Designing an antibody Fv against a DUF1735 domain-containing protein from Alistipes

The target is a DUF1735 domain-containing protein from Alistipes: MRTIVTFFSVLLLACGAASCQKADSERPWGSAVIYMPQAGYTPYAVPNGGTAQQSNKNYRIDTQAGKVHIFLGIYRAGLAELQAYTVSVSVGSTPLDGTVLLPGRAYTLPSSVSCPDGKRDATFFLTVDIAYLKANADKDFSLPVTISDPTRYALNDKLTTTQVRIDTSELLSKEGL

The starting Fv, numbered sequentially along its heavy (H:) and light (L:) chains, is: VH: QVQLVQSGAEVKKPGSSVKVSCKASGGTFSKHIVSWVRQAPGQGLEWMGWIIPKYGLANYAQKFQGRVIITADESSNTAYMELNSLKSEDTAVYYCAKNPRPILDQPGGFHDIILDIWGQGTMVTVSS VL: DIVLTQTPLSLPVSLGDQASISCRSSQSVVDFNGNDLLHWYLQKPGQSPKLLIYKASNRASGVPDRFSGSGSGTDFTLKISRVEAEDLGVYFCSQDTSDGDLTFGAGTKLELK

Nothing here has been assayed; all structures and effects on binding are model predictions.

The L:N35D change is predicted to hurt. In the starting design, L:N35 hydrogen-bonds to N56 of the target (whose residues carry no prefix). With aspartate, the model finds no reliable docked arrangement. Aspartate is similar in shape but charged and unable to donate a hydrogen bond, so the neutral amide probably matters.

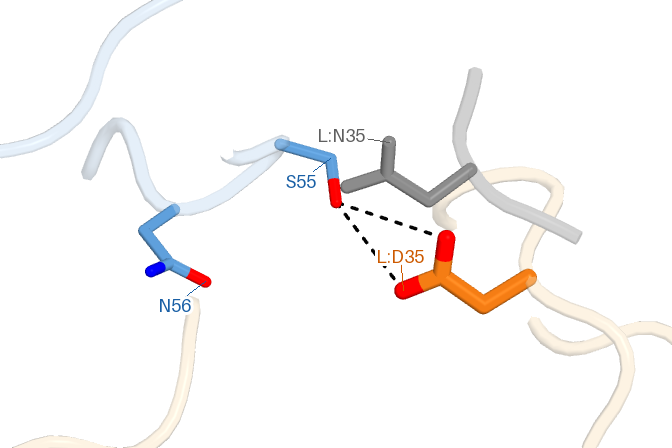
L:N35D near target S55 and N56, with the old side chain gray, the new one orange and target residues blue. Only one of the repeated predictions is pictured each time, with dashes for its possible hydrogen bonds; a bond that most other predictions lack is treated as absent in the text.

When H:L57I is introduced, the modelled complex is tighter. Leucine lies against Y35 and A77; isoleucine keeps Y35 and trades A77 for N156. The binder repositions, so that H:H111 settles against Y35 and Y75 and H:N59 hydrogen-bonds to the G78 backbone, while H:F110 leaves P37 and Y75. Branching nearer the backbone may let the surrounding residues seat better. This variant becomes the current lead.

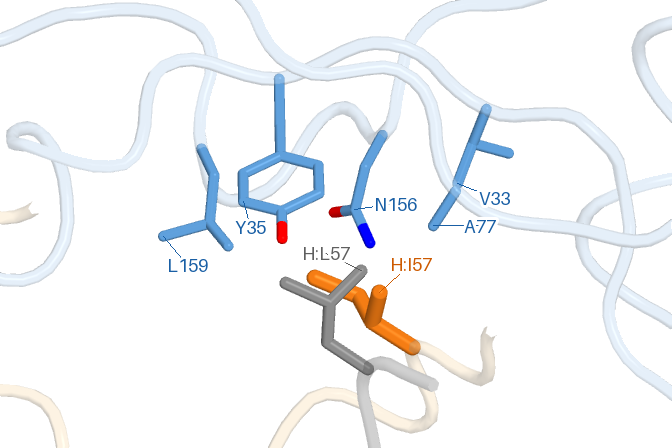
H:L57I with target Y35, A77 and N156.

With H:R101N, the binder is predicted to hold the target about as tightly. This CDR-H3 arginine has no lasting contact with the target, and asparagine only grazes Q53 as the pose moves. The positive charge seems to contribute little, and the current lead stays.

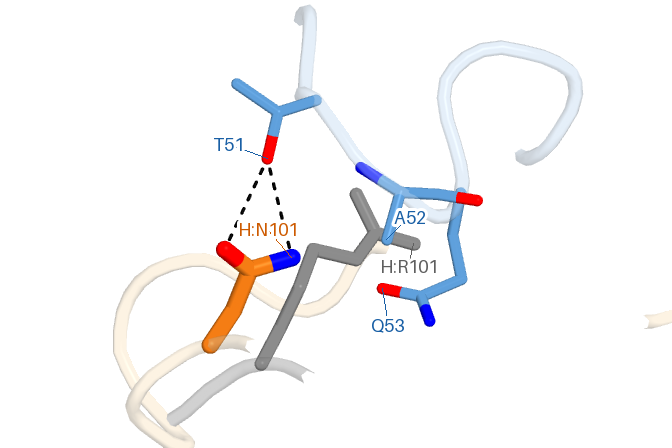
H:R101N beside target T51, A52 and Q53.

Mutant H:L104F has its predicted binding preserved. Leucine rests on G40, with its backbone hydrogen-bonded to Y41. Phenylalanine keeps G40 and reaches L159. In the shifted pose, the backbone bond to Y41 comes from H:G109 instead, and H:H111 loses Y75. Gains and losses apparently cancel, and the mutation is not kept.

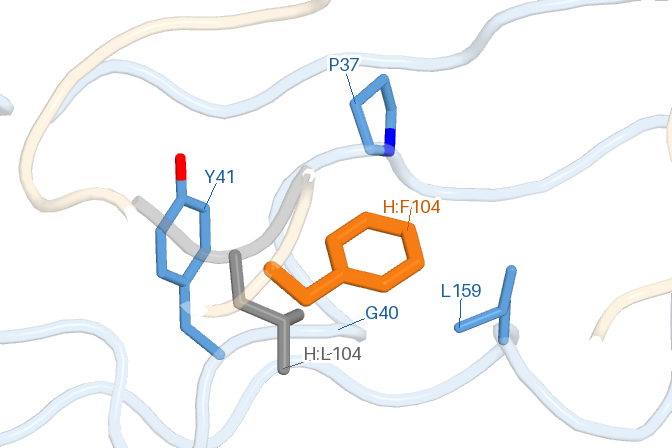
H:L104F with target G40, Y41 and L159.

The H:N59S variant, modelled with the target, is seemingly a weaker binder. This CDR-H2 asparagine hydrogen-bonds to Y75, R120 and the G78 backbone, and nestles against A77 and R120. Serine gives no dependable pose, probably because its short hydroxyl side chain cannot span the partners that the amide connects.

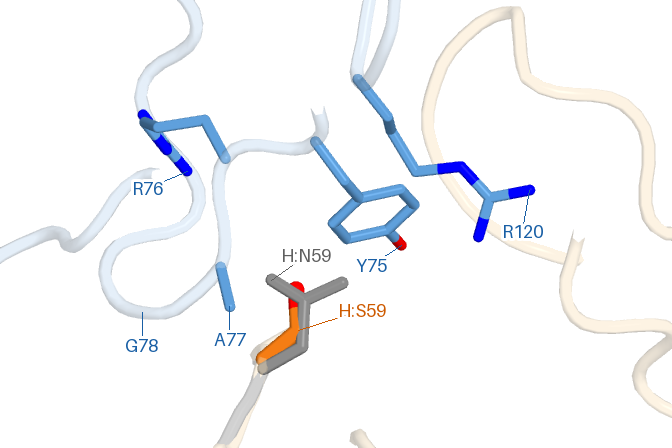
H:N59S among target Y75, G78 and R120.

The H:H111W change is predicted to hurt badly. Histidine hydrogen-bonds to Y35 and fits against both Y35 and Y75. With tryptophan, the model cannot place the binder with confidence. A likely reason is that the larger double ring does not fit beside these tyrosines.

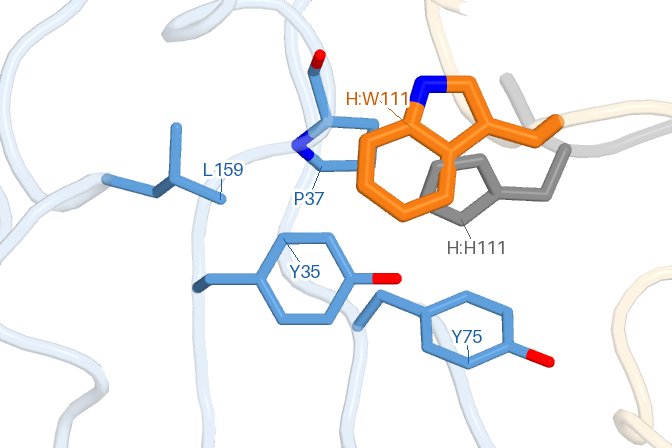
H:H111W overlaid on the earlier design's pose, with target Y35, P37 and Y75.

When H:G109I is introduced, the computed complex is weaker. Glycine only brushes P37, Q38 and Y41. Isoleucine makes a backbone hydrogen bond to Y41, and H:P107 meets N48 as the binder shifts. These added contacts do not explain the loss; perhaps CDR-H3 needs the backbone freedom of glycine here.

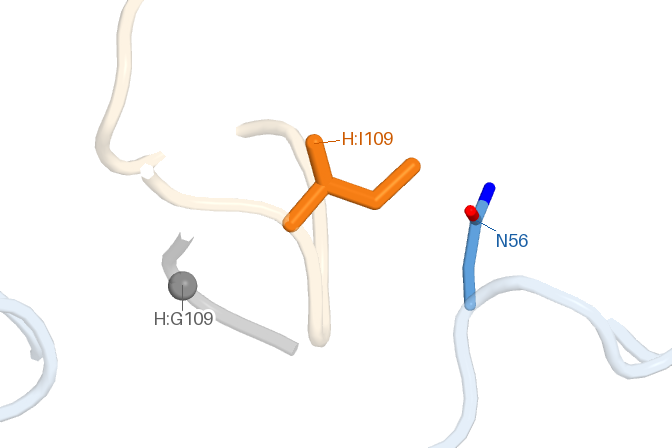
H:G109I near target N56, with the old binder overlaid on the new pose.

With H:G109 retained, the next mutation is L:G100F, and the binder is predicted to bind far less tightly. This CDR-L3 glycine has no persistent target contact in the current lead, yet phenylalanine leaves the docking uncertain. Its neighbours L:D99 and L:D101 pair with K119 and R120, so a bulky ring may crowd those residues or distort the loop. A position without contacts is not necessarily free space.

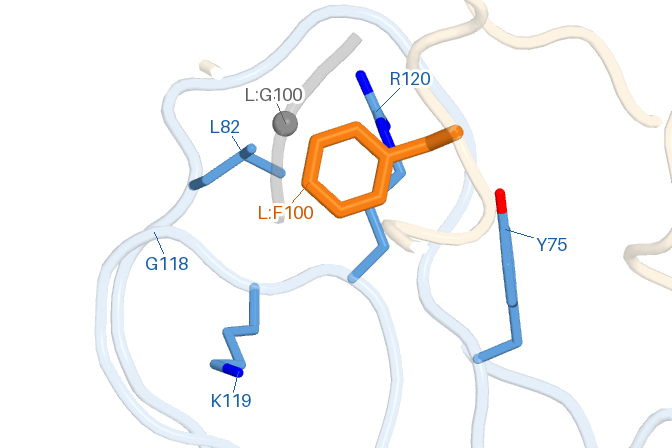
L:G100F overlaid on the earlier design's pose, with target Y75, K119 and R120.

Mutant L:D99Q leaves predicted binding essentially unchanged. The salt bridge to K119 gives way to simple packing against that lysine. The pose adjusts, with H:F110 regaining P37 and L:F32 losing a backbone hydrogen bond to R60. The charge pair seems dispensable, but glutamine offers no advantage, so aspartate stays.

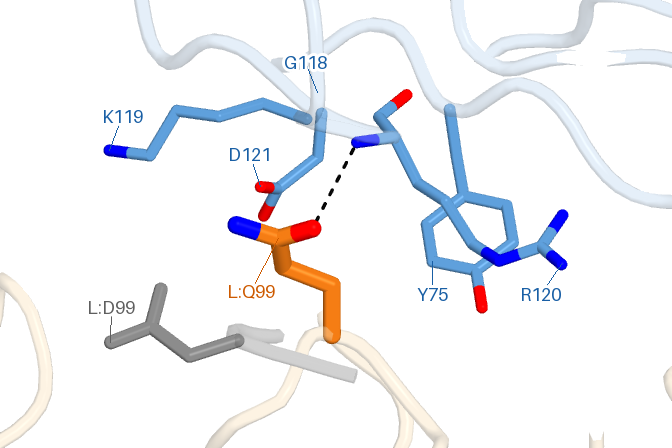
L:D99Q near target K119 and R120, with the old binder overlaid on the new pose.

The H:N59F variant is a much weaker binder in the model, which reaches no trustworthy pose. Phenylalanine cannot supply the amide's hydrogen bonds to Y75, G78 and R120, and is probably too large for the space. Together with serine, it suggests that both size and polar chemistry matter here.

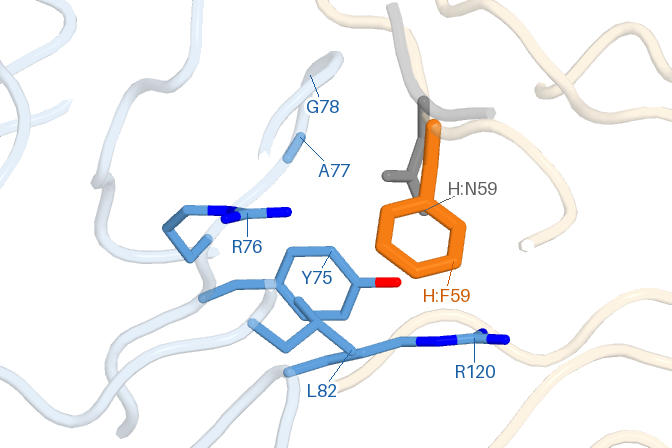
H:N59F among target Y75, G78 and R120.

The L:F32L change is predicted to help. Phenylalanine in CDR-L1 sits against F71 and T123, with a backbone hydrogen bond to R60. Leucine keeps the packing and loses the bond, so the contacts alone do not account for the gain. A smaller, more flexible hydrophobic side chain may fit this strand surface more comfortably. The current lead now carries H:L57I and L:F32L.

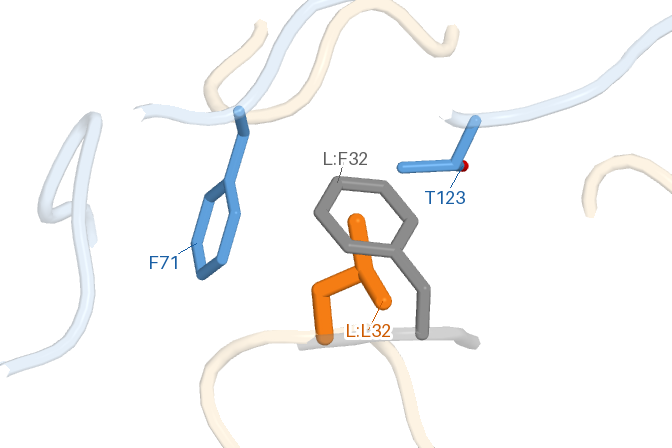
L:F32L with target F71 and T123.

When H:N59H is introduced, the predicted complex is far weaker. Histidine still leans on R120, but the hydrogen bonds to Y75, R120 and G78 disappear, as does the contact with A77. Although histidine can donate and accept hydrogen bonds, its ring presumably puts those atoms in the wrong places. Polarity alone does not replace asparagine.

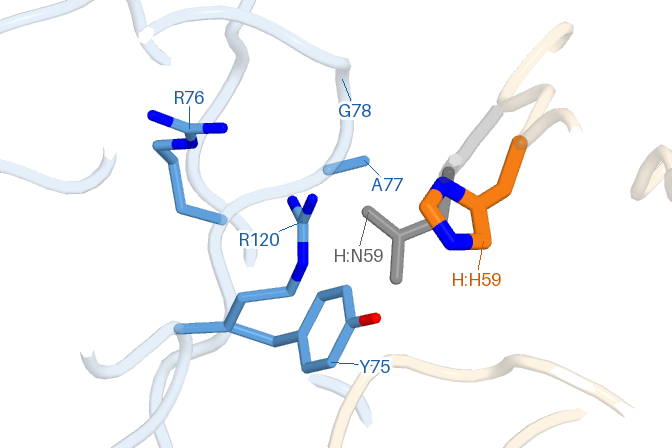
H:N59H among target Y75, G78 and R120.

With H:G56W, the binder is expected to bind about as tightly as before. Glycine scarcely reaches W29, whereas tryptophan lies against it, and H:H111 picks up P37. There is room for a large ring, but added contact with this target loop brings no evident benefit, and the mutation is dropped.

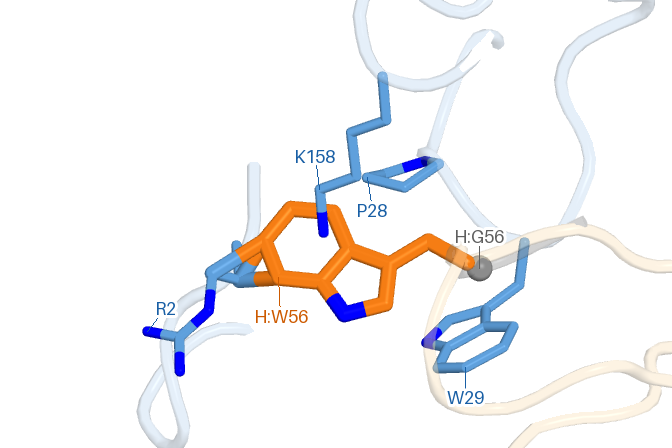
H:G56W with target P28, W29 and K158.

Mutant H:Y55D has sharply diminished predicted binding. Tyrosine covers K158 and L159 while its backbone hydrogen-bonds to N156. Aspartate yields no convincing complex, despite the nearby lysine. The site probably needs a broad surface against leucine and the lysine's hydrocarbon stem, which a short carboxylate cannot offer.

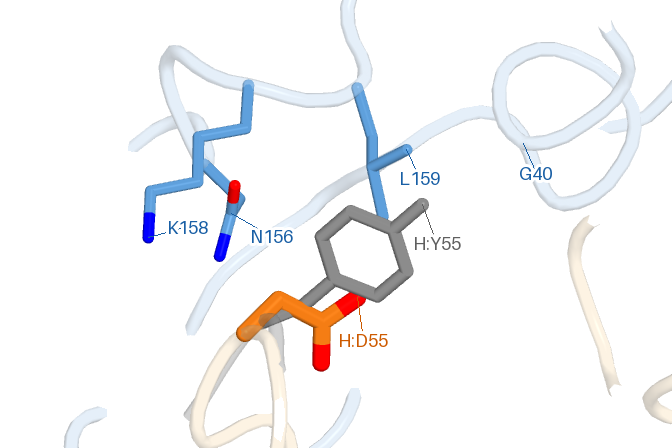
H:Y55D overlaid on the earlier design's pose, with target N156, K158 and L159.

The H:L104Y variant, modelled with the target, is seemingly a stronger binder. Leucine contacts G40 and Y41, with a backbone bond to Y41. Tyrosine extends the packing to P37 and hydrogen-bonds to the backbone of P37 and G40. Nearby, H:G108 forms a backbone bond to Y41, H:F110 meets Y35, and H:P107 moves from N56 to N48. Since phenylalanine brought no gain in an earlier lead, the hydroxyl is the likely cause. H:L104Y joins the current lead.

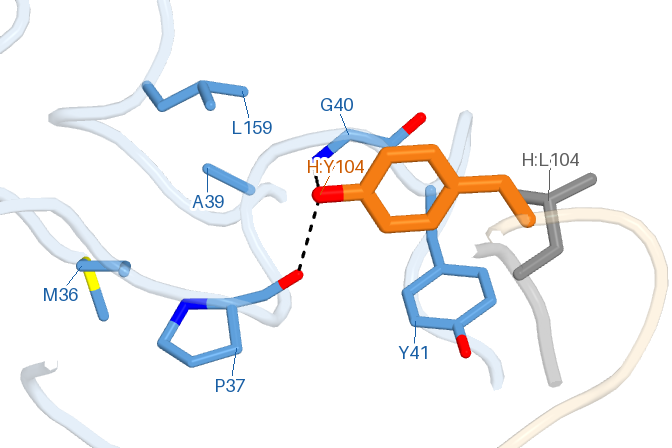
H:L104Y with target P37, G40 and Y41.

The H:Y104V change is predicted to hurt. Valine touches only G40 and has no hydroxyl for the target backbone. The binder shifts: H:P107 returns to N56, H:F110 leaves Y35, and the H:G108 backbone exchanges Y41 for Q38 and N58. This reversal supports the idea that tyrosine anchors the loop, and tyrosine is kept.

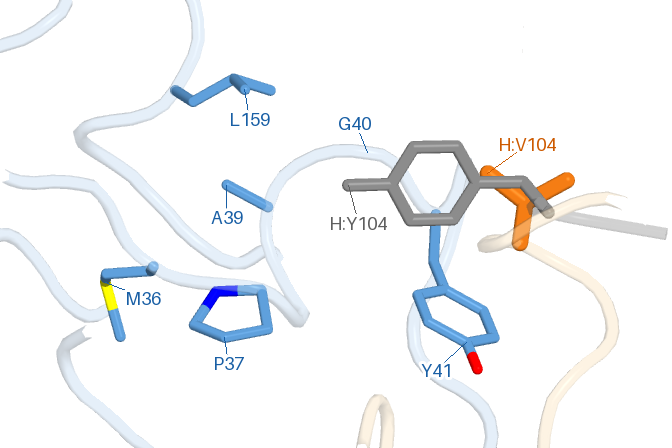
H:Y104V with target P37, G40 and Y41.

When L:S98G is introduced, the modelled complex is about as tight. Serine hydrogen-bonds to D121, which glycine hardly touches. The H:G108 bond to Y41 and the H:F110 contact with Y35 also lapse. Why these losses cost so little is unclear, and serine remains.

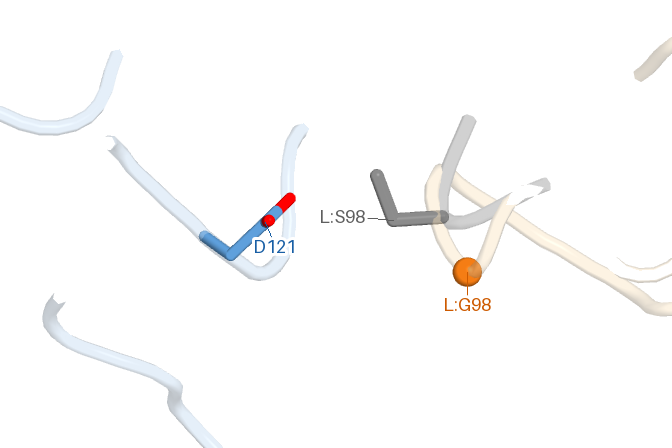
L:S98G beside target D121.

The best design overall carries H:L57I, H:L104Y and L:F32L. It is predicted to bind far better than the starting Fv, with a confidently modelled interface, and its sequence is: VH: QVQLVQSGAEVKKPGSSVKVSCKASGGTFSKHIVSWVRQAPGQGLEWMGWIIPKYGIANYAQKFQGRVIITADESSNTAYMELNSLKSEDTAVYYCAKNPRPIYDQPGGFHDIILDIWGQGTMVTVSS VL: DIVLTQTPLSLPVSLGDQASISCRSSQSVVDLNGNDLLHWYLQKPGQSPKLLIYKASNRASGVPDRFSGSGSGTDFTLKISRVEAEDLGVYFCSQDTSDGDLTFGAGTKLELK

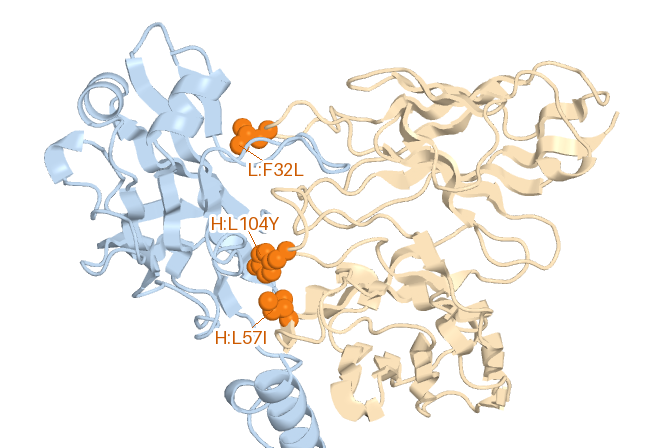
The whole final complex, with the target pale blue, the binder pale orange and the side chains that differ from the start as orange spheres.

The predictions favor a binder that combines snug packing with precisely placed polar groups. Around target Y35 and Y75, they favor isoleucine at H:57 and histidine, rather than tryptophan, at H:111. H:59 needs asparagine to link Y75 and R120; serine, histidine and phenylalanine all fall short. The target's P37 to Y41 loop is best met by tyrosine at H:104, whose ring packs while its hydroxyl reaches the backbone. H:55 favors tyrosine against L159, L:32 leucine against F71 and T123, and L:35 a neutral amide facing N56.

The modelled interface also keeps a salt bridge from L:D101 to R120, though no variant tests it. The substitutions tried at H:56, H:101, L:98 and L:99 make little predicted difference. The changes to avoid are bulky side chains in place of the glycines at H:109 and L:100, aspartate at H:55 or L:35, and shrinking H:104 to valine.